Designing a nanobody against the mRNA interferase YafQ

A surface that mixes oily, aromatic and charged side chains poses a double problem: a binder must fit the nonpolar parts closely enough to displace water, while leaving each polar group either solvated or paired. The bacterial mRNA interferase YafQ presents such a site, built mostly from helices, with contributions from strands and loops. All structures here are computed, and every change in binding is a prediction rather than a measurement.

Target sequence: MYTLRMQGKFKRDLKLCAKRGYDMSLMWYAAGMLYETGILPPMYLTHRLKGKFSGYYECHITPDWLLIWYISGNEIVFVSTGTHSDLLDR

Starting nanobody: QWQLVESGGGLVQAGGSLRLSCTASGFTVRNILMGWYRQTAGNEREWVAFIDSNGATKYADSVKGRFTISRDNAKNTVYLQMNSLKPEDTAVYYCATIVFEDFLKLEPKRYWGQGTPVTVSS

In silico complex, binder last:
Amino acid sequence: MYTLRMQGKFKRDLKLCAKRGYDMSLMWYAAGMLYETGILPPMYLTHRLKGKFSGYYECHITPDWLLIWYISGNEIVFVSTGTHSDLLDR
Amino acid sequence: QWQLVESGGGLVQAGGSLRLSCTASGFTVRNILMGWYRQTAGNEREWVAFIDSNGATKYADSVKGRFTISRDNAKNTVYLQMNSLKPEDTAVYYCATIVFEDFLKLEPKRYWGQGTPVTVSS
């Protein structure tokens, strides 16, 4: 099992997703699987980011709902979530 | 008020099969990550299988190809079909769920059933 942590930006992103009416239970599924195993099933399309975001992971909660995290030891740190447009402005 | 009740355990010979059931009350299994775990005497509980709301499944390597997790939303029940059983599968089997009650804290809480014992004789 992993320890889960959130950056402040991620908390704000979650509030925005909830305000937009996203099904937040889908985020809970991803968080639960990462908590237990650190891995998501293939349908989440997990991949590593490159460049200045090297070491970060990205997956698709839904086709236009992204989740970004990194792993530090036994911790999973959630960085940001939202649409492609939201994350391009990061 | 959330409750999970396992059933279907018992004594079976090696090579045999059992089907475990986990019926939920106070919540629906359709929208929750559900899992099976097992515990042998003197050891910690080990994860066996998961099923998510999209039907995606994942298995521990020790049971892959022999065990199948499934869900019947109409009966609010999750199953574990255990085939080709071995003596090392002898354990108490628990179903569990993981919930996040305070999303801003990301503090998972795990709810367990009481367990159903499985004994596989050689």

Residues are numbered sequentially along each chain, not by an antibody convention. Each variant makes one edit to the reference, the best nanobody so far, and is compared with it. The first reference is the starting design, which cannot be placed reliably on the target.

1. L104W, in the binder's CDR3 loop, is predicted to leave binding about the same. The tryptophan is modelled against target L14 and K15, but the original leucine has no dependable placement for comparison. Finding a surface for the larger ring brings no clear benefit, and the reference keeps L104.

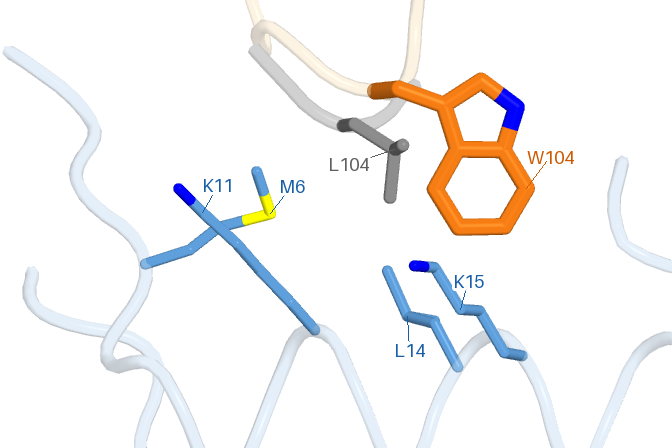
The L104W edit with target M6, K11, L14 and K15; in the close-ups, the old side chain is gray, the new one orange and target residues blue. Here and below, any dashes link polar atoms that lie close in one sampled model; the text goes by what most predictions agree on, which may be fewer bonds.

2. D52Y, in CDR2, is predicted to impair binding. A small, negatively charged side chain gives way to a bulky, neutral aromatic one. Neither design settles into a trustworthy arrangement with the target, so contacts cannot tell us whether size or charge matters. The aspartate stays.

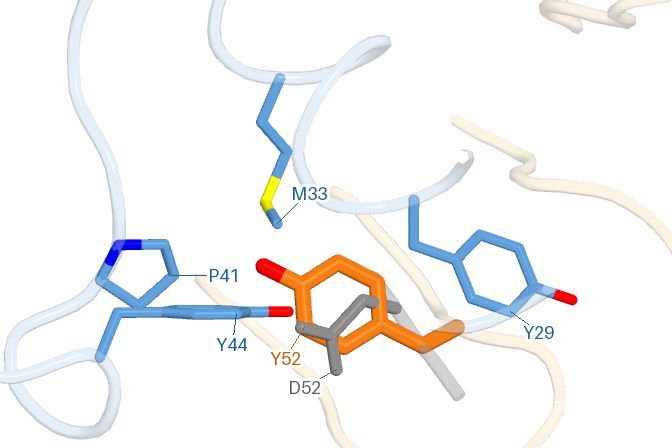
The D52Y edit, shown with target Y29, M33, P41 and Y44.

3. In CDR1, L33Y is predicted to impair binding. Tyrosine replaces a branched aliphatic group with a longer, flat ring ending in a hydroxyl. With the docking uncertain before and after, no particular contact can be blamed, and the edit is dropped.

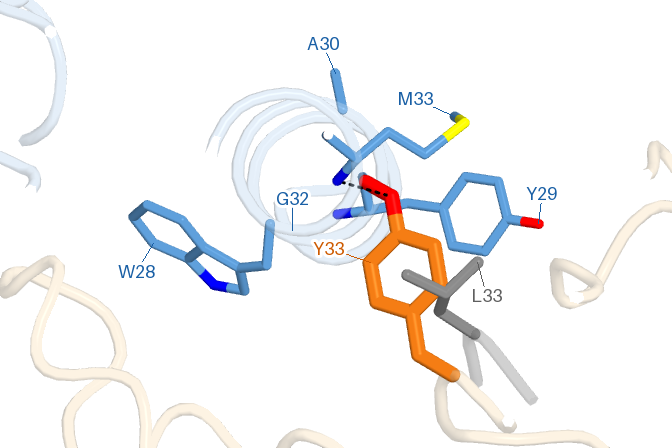
The L33Y edit beside target W28, Y29, A30, G32 and M33.

4. For D52N, in CDR2, the prediction is impaired binding. Asparagine keeps roughly the shape of aspartate but removes its charge. Since tyrosine also does worse, the carboxylate may be useful in itself, although there is no reliable geometry to support that inference. D52 is retained.

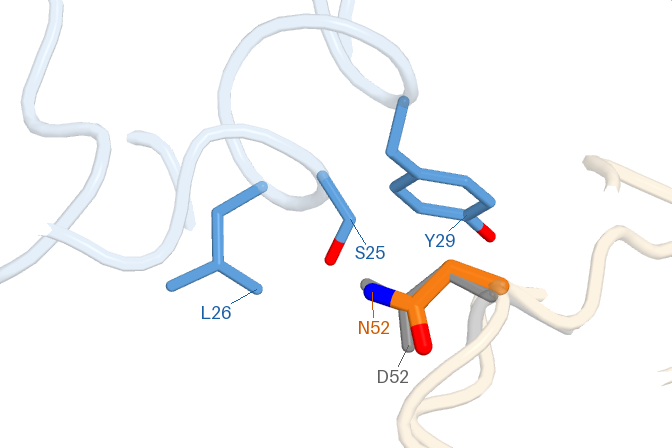
The D52N edit with target S25, L26 and Y29, the old binder superimposed on the new pose.

5. R30H, in CDR1, makes little difference to predicted binding. It exchanges a long, positive side chain for a shorter, mostly neutral ring. Where either sits relative to the target is unresolved, and the starting design remains the reference.

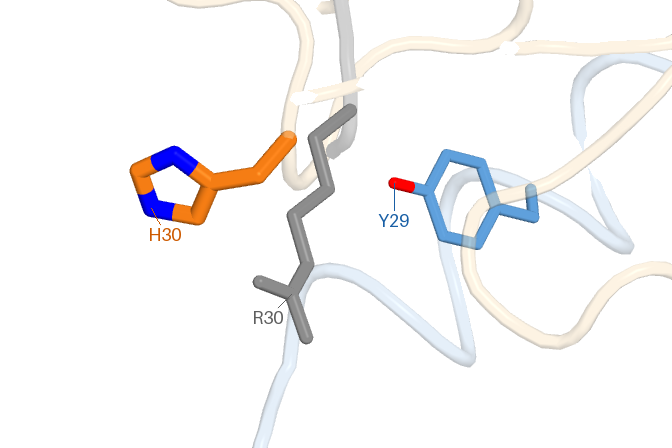
The R30H edit, drawn with target Y29.

6. The CDR1 edit L33W is predicted to impair binding. Again the complex is too uncertain for contacts to be read. Tryptophan and tyrosine both fare worse than leucine, which suggests that this position accommodates large rings poorly, and the leucine is kept.

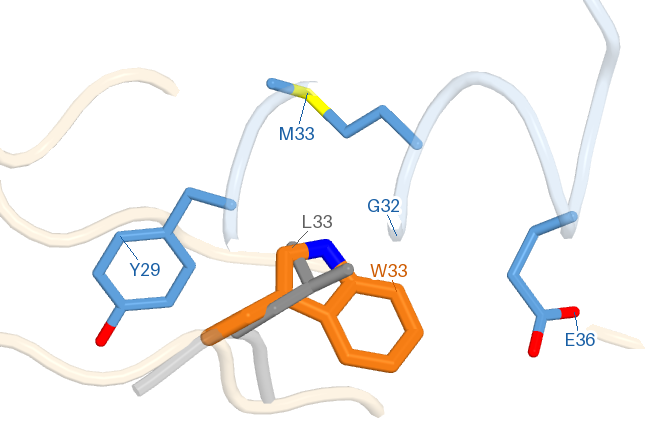
The L33W edit with target Y29, G32, M33 and E36.

7. K58L, in CDR2, is predicted to improve binding greatly. Whereas the lysine design has no well-defined placement, the leucine nestles against target M33, I39, L40 and P41, a nonpolar patch where a helix leads into a loop. Burying lysine there would strip water from a charged group, while leucine can cover the patch without that cost, a likely reason for the gain. This variant becomes the reference.

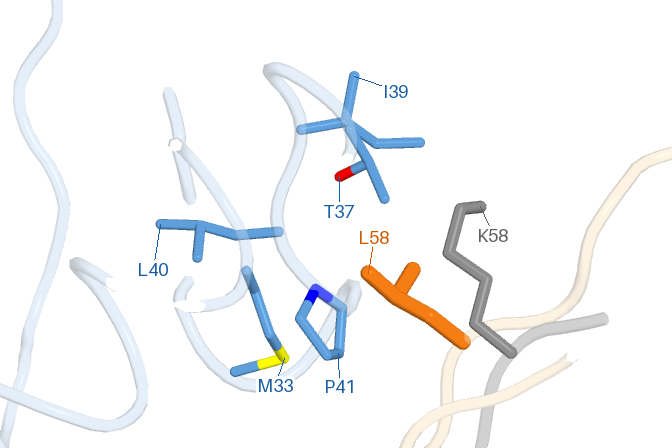
The K58L edit among target M33, T37, I39, L40 and P41.

8. At the same position, L58I is predicted to impair binding. Isoleucine still meets target M33, L40 and P41, but trades target I39 for T37. Elsewhere, target E36 loses contact with binder W47 and gains it with binder I98. Leucine and isoleucine are equal in size and similarly oily, so shape is the probable cause: branching nearer the backbone seems to suit this patch less well. L58 stays.

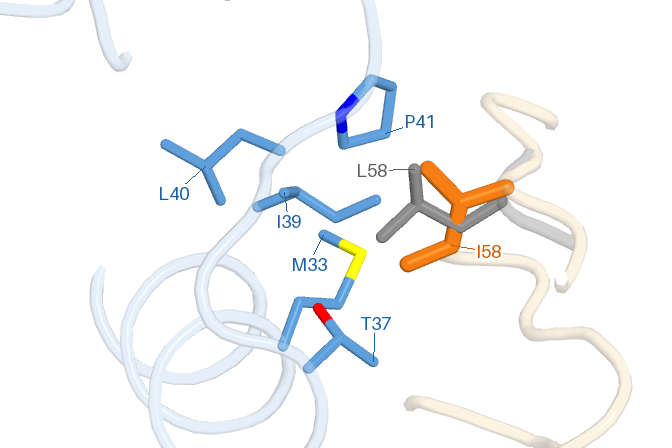
The L58I edit among target M33, T37, I39, L40 and P41.

9. D52N, now made in the design carrying L58, is again predicted to impair binding. Both side chains lie against target Y29 and hydrogen-bond to target Y44. Asparagine also reaches target M33, while binder L33 loses its contact with target Y29. A charged carboxylate generally accepts a stronger hydrogen bond from tyrosine than a neutral amide does, which may help explain why aspartate outperforms both replacements tried. The reference is unchanged.

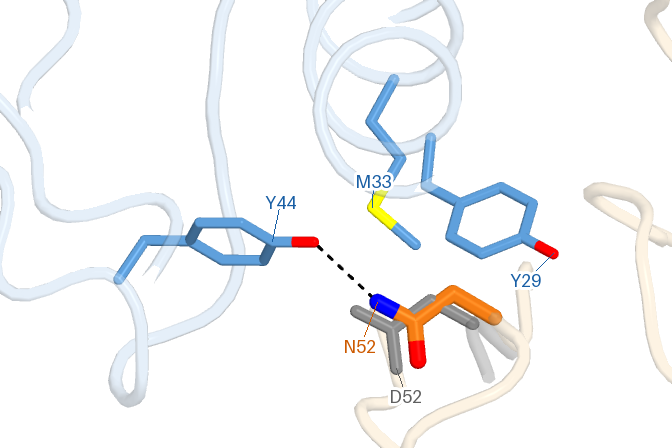
The D52N edit beside target Y29, M33 and Y44.

10. I32R, in CDR1, is predicted to improve binding. The isoleucine residue makes a backbone hydrogen bond to target Y29, whereas arginine only grazes that tyrosine, so the contacts do not explain the gain. One possibility is that a largely exposed position is better served by a charged side chain than an oily one. R32 is carried forward alongside L58.

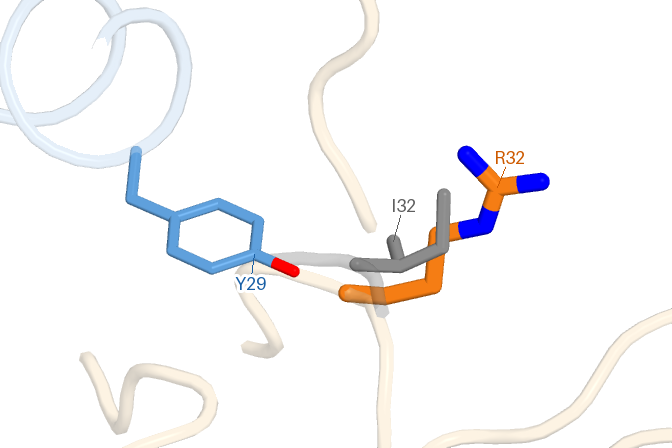
The I32R edit, drawn with target Y29.

11. L33M, next along CDR1, is predicted to impair binding severely. Methionine touches the same target residues as leucine: Y29, G32 and M33. The differences lie nearby, where binder I98 shifts from target G32 to E36, and binder W47 loses target E36. Glycine leaves a shallow spot on a helix, and compact leucine may fit it in a way that neither a longer, flexible chain nor an aromatic ring can match. The binder keeps L33.

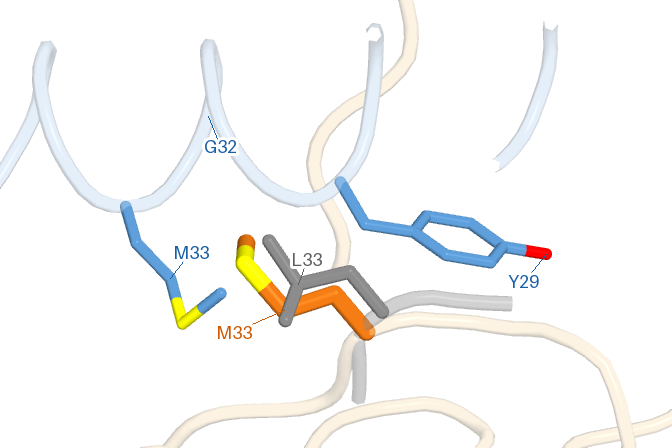
The L33M edit with target Y29, G32 and M33.

12. In CDR3, F100V is predicted to impair binding. Phenylalanine spans target L4, W28, A31 and G32, bridging a strand and a helix, while valine reaches only W28. Binder P108 picks up a contact with target L4, apparently too little to replace the nonpolar surface that the ring covers. F100 remains.

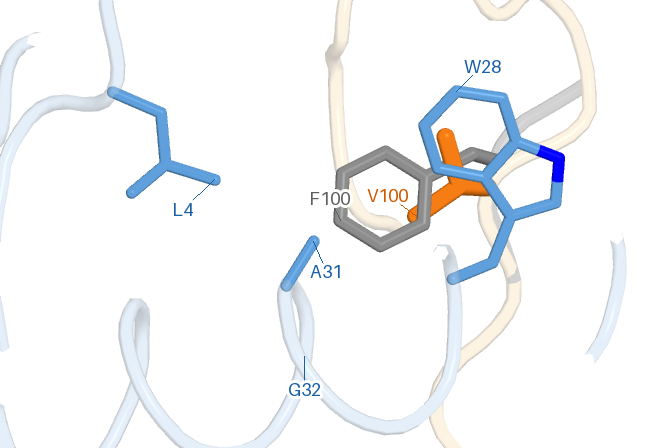
The F100V edit among target L4, W28, A31 and G32.

13. With N31Y, in CDR1, predicted binding is essentially unchanged. Both residues make a backbone hydrogen bond to target Y29, and the ring adds no further contact. A main-chain interaction can survive a change of side chain, which probably accounts for the tolerance. The reference retains N31.

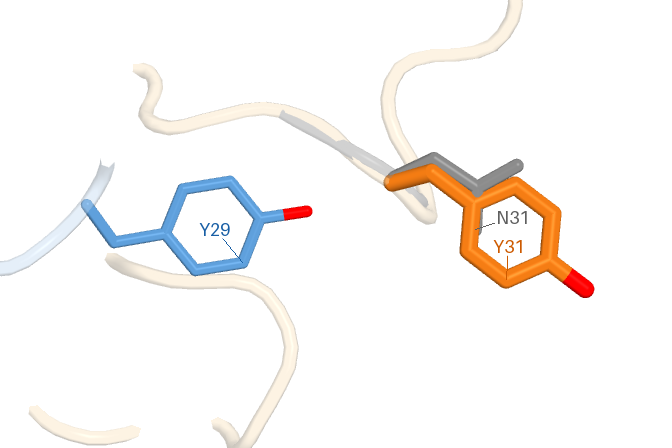
The N31Y edit, shown with target Y29.

14. S53G, in CDR2, is predicted to improve binding. Serine rests against target Y29, whereas glycine scarcely brushes it, and over in CDR3 binder P108 gains a contact with target L4. Removing the side chain may relieve crowding at the tyrosine, or allow a backbone turn that seats the nanobody better; the contacts do not distinguish these ideas. G53 joins R32 and L58 in the reference.

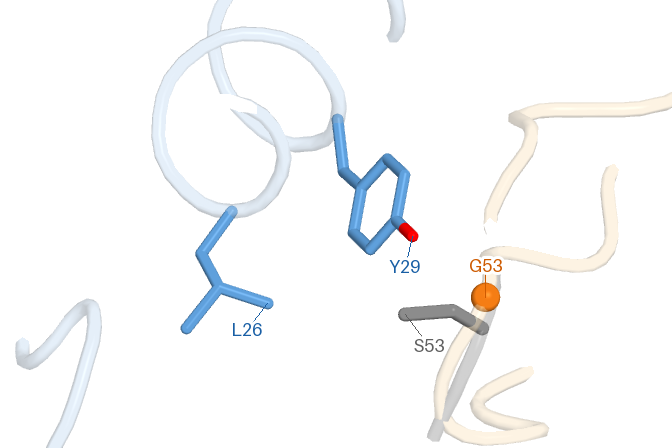
The S53G edit beside target L26 and Y29.

15. L106F, in CDR3, is predicted to have little net effect on binding. Leucine already contacts target L4, M6, W28 and F78, and phenylalanine adds target F10, L14 and A31. This hydrophobic hollow accepts either residue, but the cost of fitting the ring may offset the extra burial. The edit is not kept.

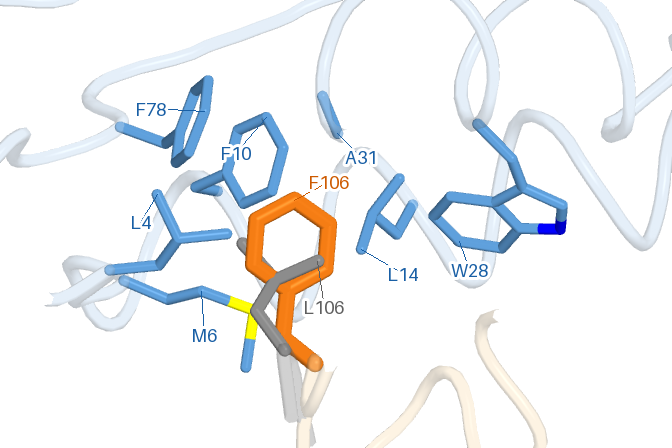
The L106F edit among target L4, M6, F10, L14, W28, A31 and F78.

16. A56Y, in CDR2, leaves predicted binding about where it is. Alanine sits against target P41 and M43, and tyrosine keeps both while extending to target Y44. The position seems to have room for a large side chain without rewarding it, as might be expected at an interface rim. A56 stays.

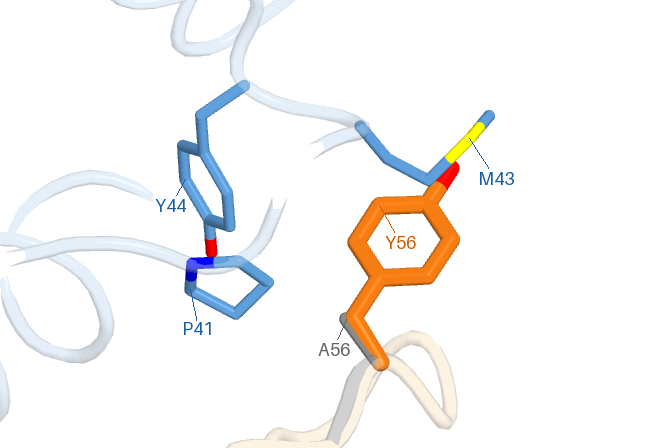
The A56Y edit with target P41, M43 and Y44.

17. The CDR2 edit N54Q is predicted neither to improve nor to impair binding appreciably. Asparagine skims target L26, Y29 and M43. Glutamine, one methylene longer, makes fuller contact with target L26, and binder D52 gains a contact with target M33. These adjustments appear to count for little, and the reference keeps N54.

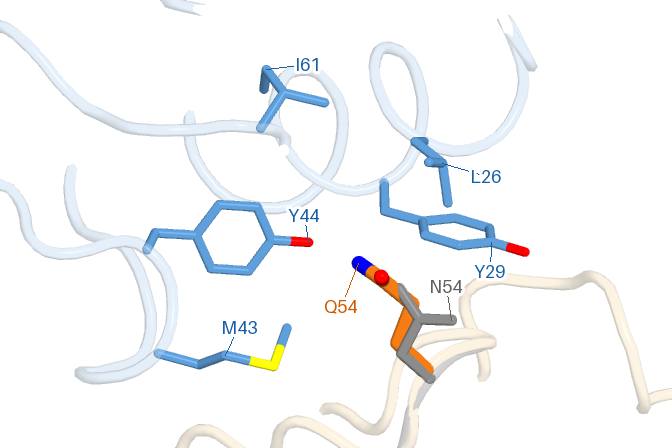
The N54Q edit with target L26, Y29, M43, Y44 and I61.

The best design overall is variant 14, which carries I32R, S53G and K58L. It is predicted to bind far better than the starting nanobody, and its interface is modelled with confidence.

Final nanobody: QWQLVESGGGLVQAGGSLRLSCTASGFTVRNRLMGWYRQTAGNEREWVAFIDGNGATLYADSVKGRFTISRDNAKNTVYLQMNSLKPEDTAVYYCATIVFEDFLKLEPKRYWGQGTPVTVSS

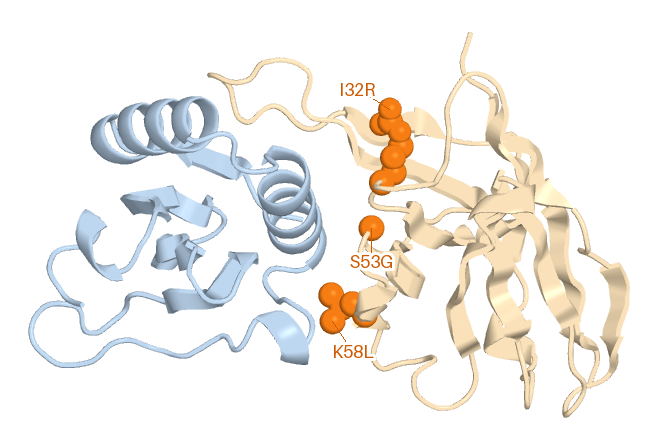
The whole final complex, with the target pale blue, the binder pale orange and the side chains that differ from the start as orange spheres.

The predictions favor a binder that covers YafQ's nonpolar surface with closely fitting side chains. Leucine is preferred at binder position 58, which in the final model meets target M33, T37, I39 and P41, and at binder position 33, over the helix around target G32. Binder position 100 favors an aromatic ring broad enough to reach from target L4 to W28 and G32, while position 106 accepts leucine or phenylalanine. Binder W47, F50, I98, F103 and P108 extend the packing, though no variant tests them.

Among the polar contacts, the predictions favor aspartate at binder position 52 as the partner of target Y44. Target E36 is met by a hydrogen bond from binder Y37 and a salt bridge from binder R110, both also untested. Near target Y29, glycine at binder position 53 and arginine at 32 are preferred despite making little contact.

The binder choices to avoid, on these predictions, are lysine or isoleucine at 58, methionine or large rings at 33, loss of the carboxylate at 52, and shrinking 100 to valine. Added bulk at 31, 54, 56, 104 or 106 brings no clear predicted gain, so this site appears to reward the fit of a side chain more than its size.